The target was a restriction endonuclease from Halorubrum, or possibly one domain of it.

Target sequence: MSDIRYCYFPRTHAPPDFVDEIVAGFRANEDAISTAEGDNGLKSDDVLDVVRDDLEAIGFEIEEGKANDEKIFRPVLFGENGEADLQYEVDGYHESKRYGLEVEASRAVLGNALYRDIVQAAVMVQVDTLVLVVPNVYRYNSGGRTTESRAYEKSSDVIDTVYASGRIELPFETLLIGY

Starting minibinder sequence: GYLTLYIEKKGDEFVLTFKDEDDQEIMEFDMEPGMSLKVVEKIAKTLGVDEVIIDEEAYEAMLAEEEANQ

A model of the two together, with the target as the first chain:
């Protein structure tokens, strides 16, 4: 059984076939990224680097580094002559499928970072599906002891709550991947 | 139903809180600096927000962002 899990939202929609290709890219790299038996302190950039070749092979453009010309931006507001006035970063983007990609490998996944990712994606142009990637288990030291959090289950609850609220209308569907 | 967005400023960040008609929090999170009133308008329209309530400090910071983007 693979350590790489996924859930698609809203739960009333079947995952599109392309989801299988994305998940396969993560599963091909399971030994390097899995958090099931422990982790190696991988940052978001490290996870992206490990899966880069598999995701680029299916058409994703992936952030190359931290310099502005290495980042992936999606327009939010336009100024004069059709030029973007405000843009937000994403970790990756699939142009023809309109898939945005965000990896949350840090302690921030335990807070409200996923709500921010969702709302930021909602105002980006041409994002029809949001891929959120989180560890299955997040481990951190607190008071000299290792604490574990079920980050995938918590993230699933966050996303499910937004879609189930009946008040918030999201212009995209969401794929949650746990590694 | 009825959806209200509250915005306040904490340090360099904006805190957004979405509440339903029973004043129950649906979600709360912080956004980076650089948020303008036009971004707030786009968030509100996209997500179906019925009312936006903005703290005075947040409003002044958003006005400054609008002027910087002209």
């Amino acid at each position: 059984m693979s350590d790489i899990r996924y859930c698609y939202f809203p739960r009333t929609h079947a995952p599109p076939d392309f989801v299988d290709e994305i998940v396969a890219g993560f599963r091909a790299n399971e030994d390097a990224i899995s958090t099931a038996e422990g982790d190696n302190g991988l940052k978001s950039d490290d996870v992206l680097d490990v899966v880069r070749d598999d995701l680029e092979a299916i058409g994703f453009e992936i952030e190359e580094g931290k310099a502005n010309d290495e980042k992936i931006f999606r327009p939010v507001l336009f100024g004069e002559n059709g030029e973007a006035d405000l843009q937000y970063e994403v970790d990756g983007y699939h142009e023809s499928k309109r898939y945005g990609l965000e990896v949350e490998a840090s302690r921030a996944v335990l807070g409200n970072a996923l709500y921010r990712d969702i709302v930021q994606a909602a105002v980006m142009v041409q994002v029809d599906t949001l891929v959120l990637v989180v560890p299955n288990v997040y481990r951190y030291n607190s008071g000299g002891r290792t604490t574990e959090s079920r980050a995938y289950e918590k993230s699933s609850d966050v996303i499910d709550t937004v879609y189930a609220s009946g008040r918030i209308e999201l212009p995209f569907e969401t794929l949650l991947i746990g590694y | 139903g009825y959806l209200t967005l509250y915005i306040e400023k904490k340090g360099d960040e904006f805190v957004l809180t979405f509440k339903d008609e029973d004043d129950q929090e649906i979600m709360e999170f912080d956004m980076e600096p650089g948020m303008s009133l036009k971004v707030v308008e786009k968030i509100a329209k996209t997500l179906g927000v019925d009312e936006v309530i903005i703290d005075e400090e947040a409003y002044e910071a958003m006005l400054a962002e609008e002027e910087a983007n002209q």

Every structure and every statement about binding here comes from computation, not measurement.

## Round 1: Position 30

The binder mutation D30→E was favored by the calculation. On the binder's third strand, D30 had formed a salt bridge with target R116, whereas E30 made a hydrogen bond to target N112. Glutamate keeps the negative charge but reaches one carbon farther, which may have suited the amide of N112. E30 was carried forward into the running best.

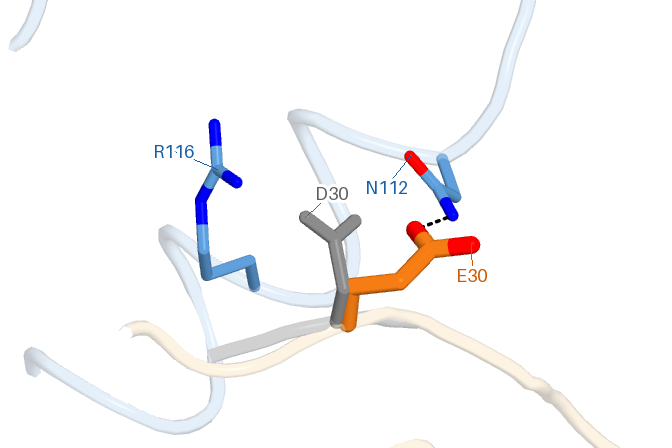
D30→E with target N112 and R116, showing the old side chain in gray, the new one in orange and the target's residues in blue. Throughout, dashed lines are the polar contacts of just the one model drawn; the text goes by what most predictions agree on, which may be fewer bonds.

## Round 2: Positions 1, 2, 29 and 39

Together, G1→E, Y2→Q, F29→E and V39→W scored far below the running best. The variant could not be placed reliably on the target, so its contacts were unknown. Binder G1 and Y2 had only grazed target R167, and V39, in the first helix, had lightly touched target L77, L86 and Y88. Binder F29 had lain against target N112, Y115, R116 and V119. A charge beside that partly nonpolar surface may have been costly, as may the bulk of tryptophan at 39, but the effects could not be separated.

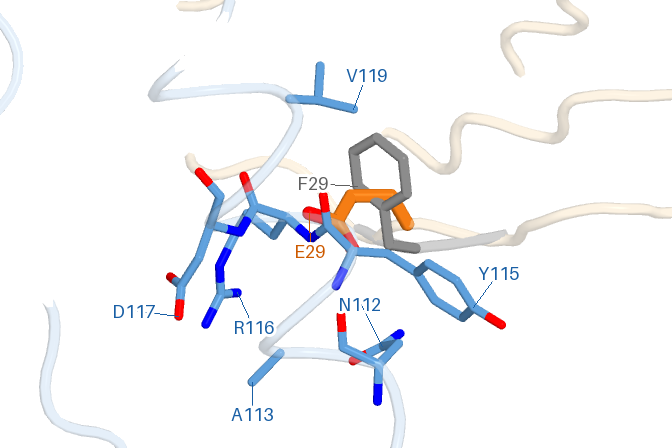
F29→E, with the variant laid onto the earlier design's pose, beside target N112, A113, Y115, R116, D117 and V119.

## Round 3: Positions 26, 28, 29 and 48

The combination of I26→R, E28→W, F29→L and G48→H was strongly disfavored, and no trustworthy complex emerged. Besides changing F29, it replaced binder I26, which had rested against target S165, R167 and I168. Arginine there might have been repelled by R167. Binder E28 and G48 had been marginal to the interface, though larger side chains could have crowded it. No single cause was established.

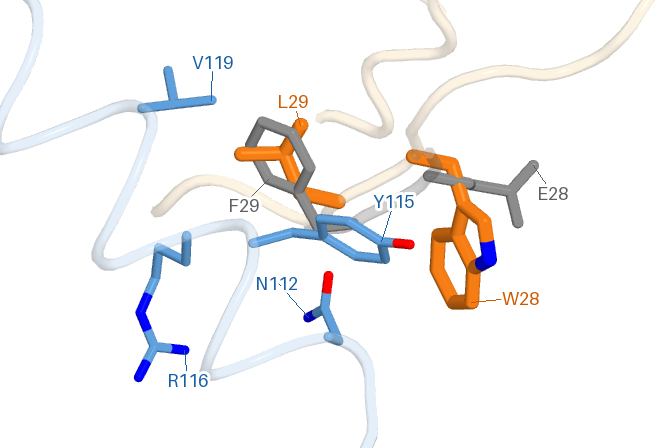
F29→L and E28→W near target N112, Y115, R116 and V119.

## Round 4: Position 63

L63→K left predicted binding about the same. In the binder's second helix, neither leucine nor lysine made steady contact with the target, which probably explains the tolerance. Elsewhere, binder K38 lost its packing against target L77 at no apparent cost. The mutation was not kept.

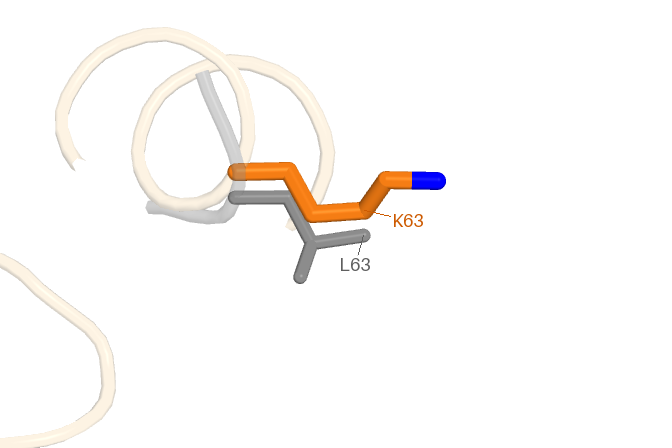
L63→K, with no target residue close enough to be drawn.

## Round 5: Positions 27, 29 and 43

A variant with M27→F, F29→Y and I43→D was predicted to bind far more weakly. Its binding mode was left unresolved. Binder M27 had packed against target Y115 and I168, and binder I43, in the first helix, against target V119 and V123. Aspartate was a plausible culprit, since valines offer nothing to compensate a buried charge, but the aromatic changes at 27 and 29 could also have contributed.

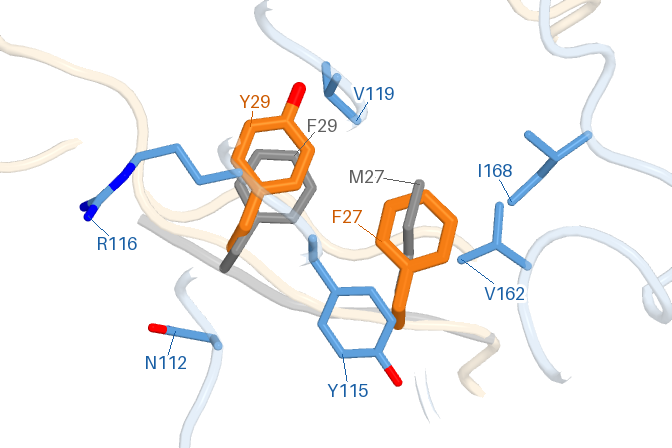
M27→F and F29→Y, with the variant laid onto the earlier design's pose, among target N112, Y115, R116, V119, V162 and I168.

## Round 6: Position 42

On its own, K42→Q fell far below the running best in the calculation. From the binder's first helix, K42 had hydrogen-bonded to the backbone of target V76 and V123 while packing against V123. Q42 packed against target L77 and V123 but made neither bond. Binder V39 also gained contact with target L86, and binder M31 lost target Y88.

The missing hydrogen bonds were the likeliest cause. Lysine can present a charged donor to backbone carbonyls at the end of a long nonpolar stem, an arrangement that the shorter, neutral glutamine apparently could not reproduce.

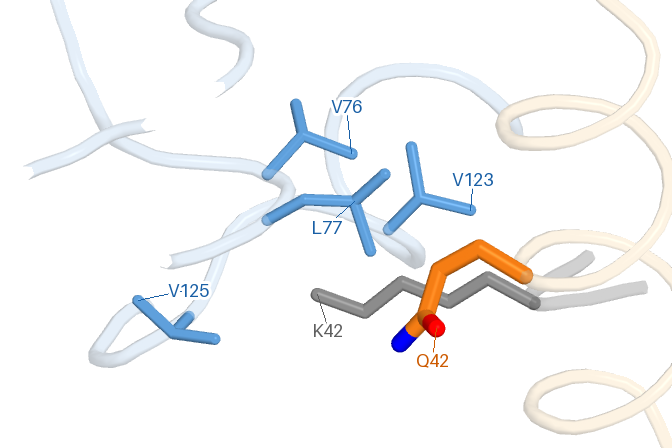
K42→Q beside target V76, L77, V123 and V125.

## Round 7: Positions 22, 29, 38 and 39

With D22→N, F29→A, K38→R and V39→L, the binder was predicted to bind more tightly. Its loop position 22 stayed clear of the target, and A29 kept only target Y115 from among phenylalanine's partners. Binder R38 still packed against target L77, adding a hydrogen bond to the backbone of target F78 and a salt bridge with target D85. L39 settled against target L86, which valine had only brushed.

Unchanged residues found new partners too. Binder E13 formed a salt bridge with target R116, and binder F18 reached target V119 and I168. Meanwhile, binder M31 lost target Y88 and Q120, and binder L47 lost target V119. Removing the ring at 29 may have let the surfaces fit together differently, although no mutation could be credited alone. All four entered the running best.

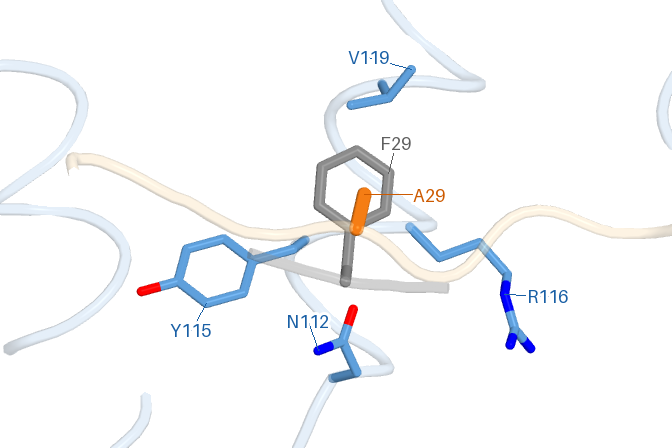
F29→A near target N112, Y115, R116 and V119.

## Round 8: Positions 1, 13, 31 and 43

The calculation strongly disfavored G1→W, E13→D, M31→Y and I43→M as a group, and gave no dependable pose. Binder G1 had been peripheral, but E13 had paired with target R116, M31 had lain against target R116 and V119, and I43 against target V119 and V123. A shorter acid might have missed R116, or the reshaped side chains might have fitted poorly around V119. These possibilities remained untested individually.

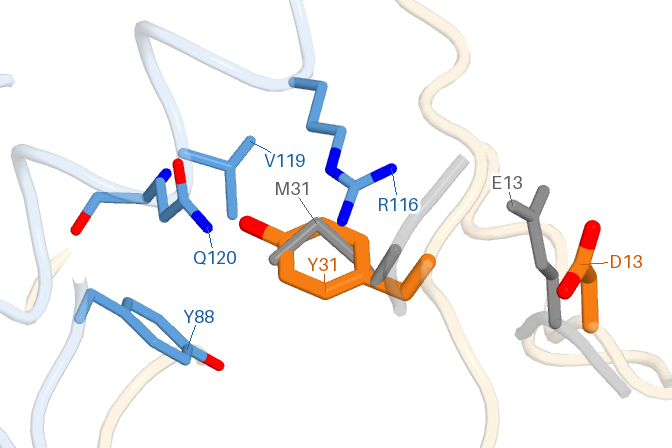
M31→Y and E13→D with target Y88, R116, V119 and Q120.

## Round 9: Position 38

The reversion R38→K scored about level with the running best. Binder K38 only skimmed target L77, giving up arginine's hydrogen bond to target F78 and salt bridge with target D85. Those contacts therefore seemed to add little, and the gain in round 7 probably came from its other mutations. R38 stayed.

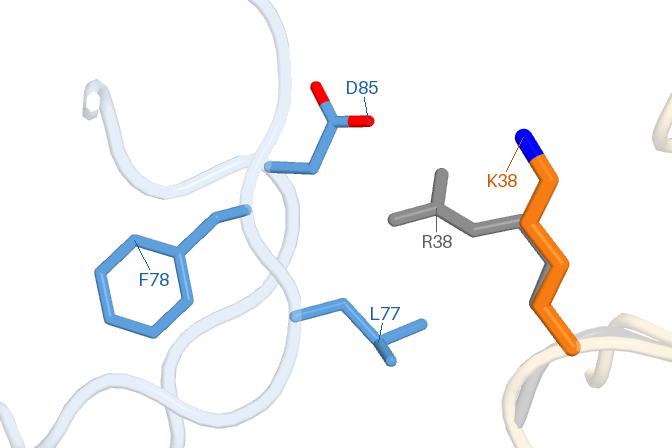
R38→K beside target L77, F78 and D85.

## Round 10: Position 47

L47→W was predicted to weaken binding greatly, leaving no well-defined complex. Binder L47, in the first helix, had packed against target A122 and I168 while its backbone hydrogen-bonded to that of target E169. Such a bond holds the chains close, so the large, rigid indole may have had too little room and disrupted both the packing and the backbone pairing.

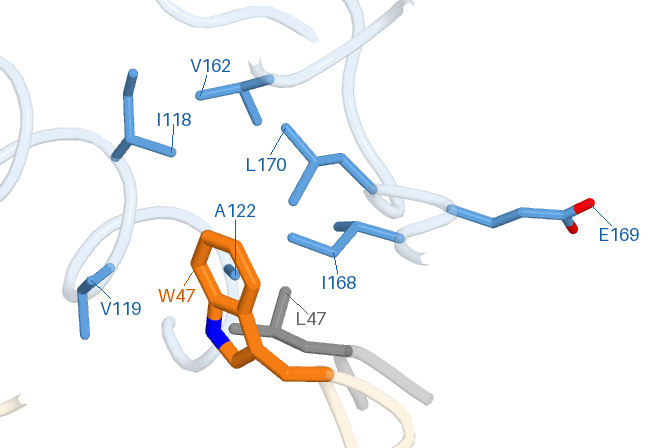
L47→W amid target I118, V119, A122, V162, I168, E169 and L170.

## Round 11: Position 38 again

R38→H made no clear difference to predicted binding. Binder H38 packed against target L77 without arginine's polar links to F78 and D85. With arginine, lysine and histidine faring alike, the position appeared permissive, perhaps because water competes well for such polar contacts. The running best retained R38.

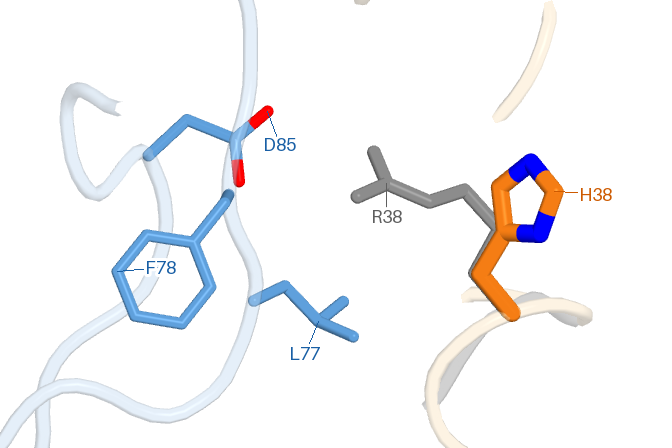
R38→H beside target L77, F78 and D85.

## Round 12: Position 3

L3→W scored far below the running best. Like leucine, tryptophan on the binder's first strand packed against target R167 and I168, and it added a hydrogen bond to the R167 backbone. Elsewhere, however, binder F18 lost target I168, binder I26 lost target S165, and binder R38 lost its packing on target L77. The larger ring may have displaced neighboring surfaces, costing more than its new bond returned.

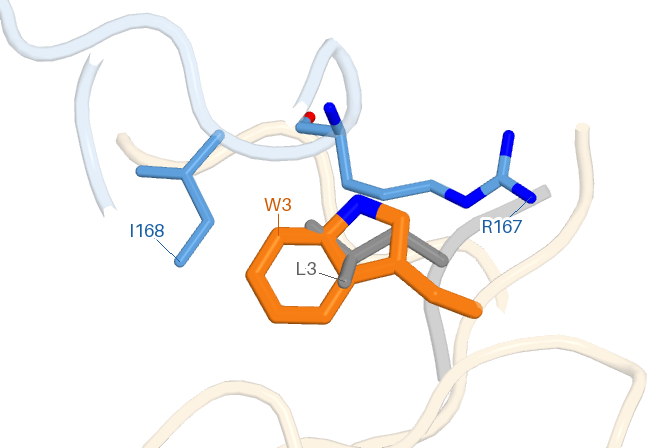
L3→W next to target R167 and I168.

## Round 13: Positions 8, 25 and 26

The set of E8→R, E25→V and I26→L scored above the running best. Binder positions 8 and 25 had no steady target contact before or after, and L26 met the same target residues as isoleucine: S165, R167 and I168. Binder F18 lost target I168, while binder R38 lost its packing on target L77 and its bond to target F78. The contacts did not explain the gain, which might have reflected a subtler fit or the binder's reduced negative charge. All three mutations were carried forward.

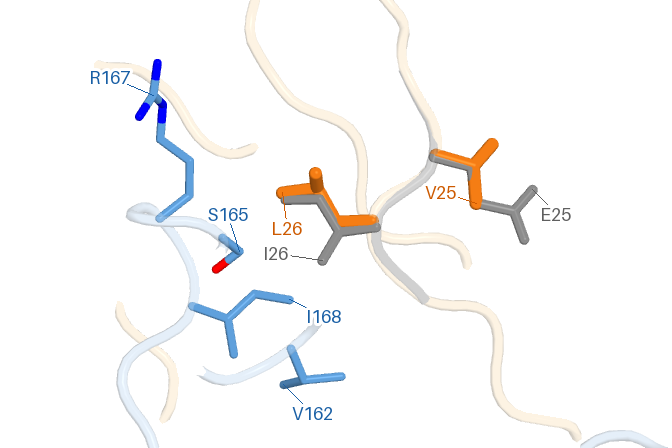
I26→L and E25→V near target V162, S165, R167 and I168.

## Round 14: Positions 1, 26 and 27

Combining G1→Y, L26→M and M27→K was heavily disfavored by the calculation, which could not settle on a binding mode. Binder G1 had just reached target R167, and L26 had packed against target S165, R167 and I168. Binder M27 had occupied a hydrophobic patch formed by target Y115, I118, V162 and I168. Burying lysine's charge there was a reasonable explanation, though it was not tested alone.

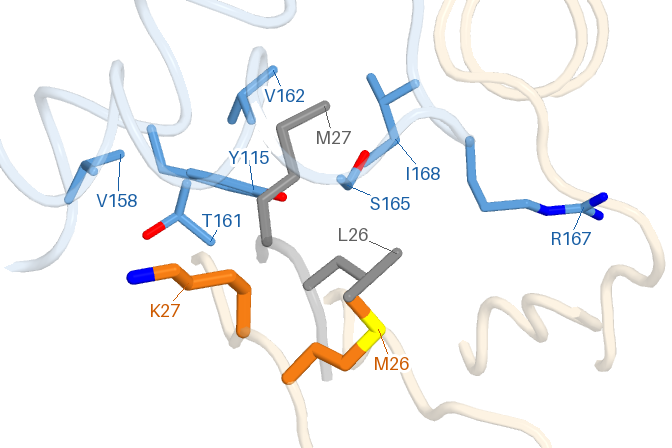
M27→K and L26→M with target Y115, V158, T161, V162, S165, R167 and I168.

## Round 15: Position 36

The binder carrying S36→G was predicted to bind much more weakly, and its placement was uncertain. Binder S36, in a loop, had made only glancing contact with target L77, too little to explain the loss. Glycine may instead have loosened the backbone leading into the first helix.

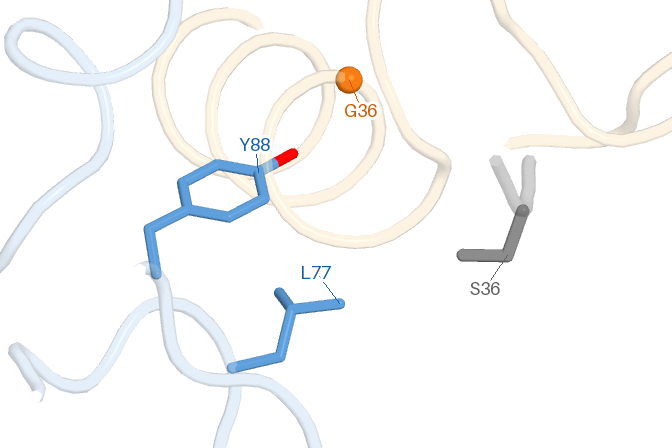
S36→G, with the variant laid onto the earlier design's pose, near target L77 and Y88.

## The resulting design

The best design overall came from round 13 and carried E8→R, D22→N, E25→V, I26→L, F29→A, D30→E, K38→R and V39→L. It scored far above the starting design, and its interface was predicted with confidence.

Final minibinder sequence: GYLTLYIRKKGDEFVLTFKDENDQVLMEAEMEPGMSLRLVEKIAKTLGVDEVIIDEEAYEAMLAEEEANQ

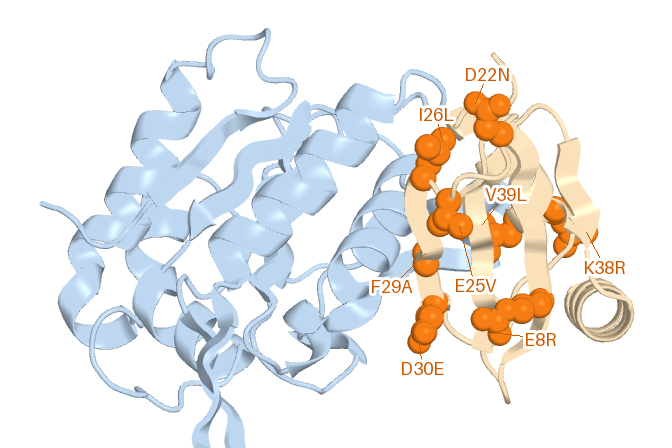
The whole final complex, with the target pale blue, the binder pale orange and the side chains that differ from the start as orange spheres.

## What the predictions favored

The predictions favored moderately sized nonpolar side chains over the target's hydrophobic surface. Binder L3 and L26 covered target R167 and I168, and binder M27 lay against target Y115, I118, V162 and I168. Binder F18, M31 and I43 gathered around target V119, with binder L39 on target L86 and binder T46 and L47 on target A122. Alanine sufficed at binder position 29.

Among polar contacts, the clearest preferences were for binder K42, bonded to the backbone of target V76 and V123, and for binder E30, reaching target N112. Binder E13 and E21 paired with target R116 and R167, and the backbone of binder L47 with that of target E169, though these bonds were not tested in isolation. Binder positions 38 and 63 tolerated the substitutions tried.

The calculation argued against tryptophan at binder position 3 or 47, glutamine at 42 and glycine at 36. Charges at 26, 27, 29 or 43 also looked best avoided, although that evidence came only from combined mutations.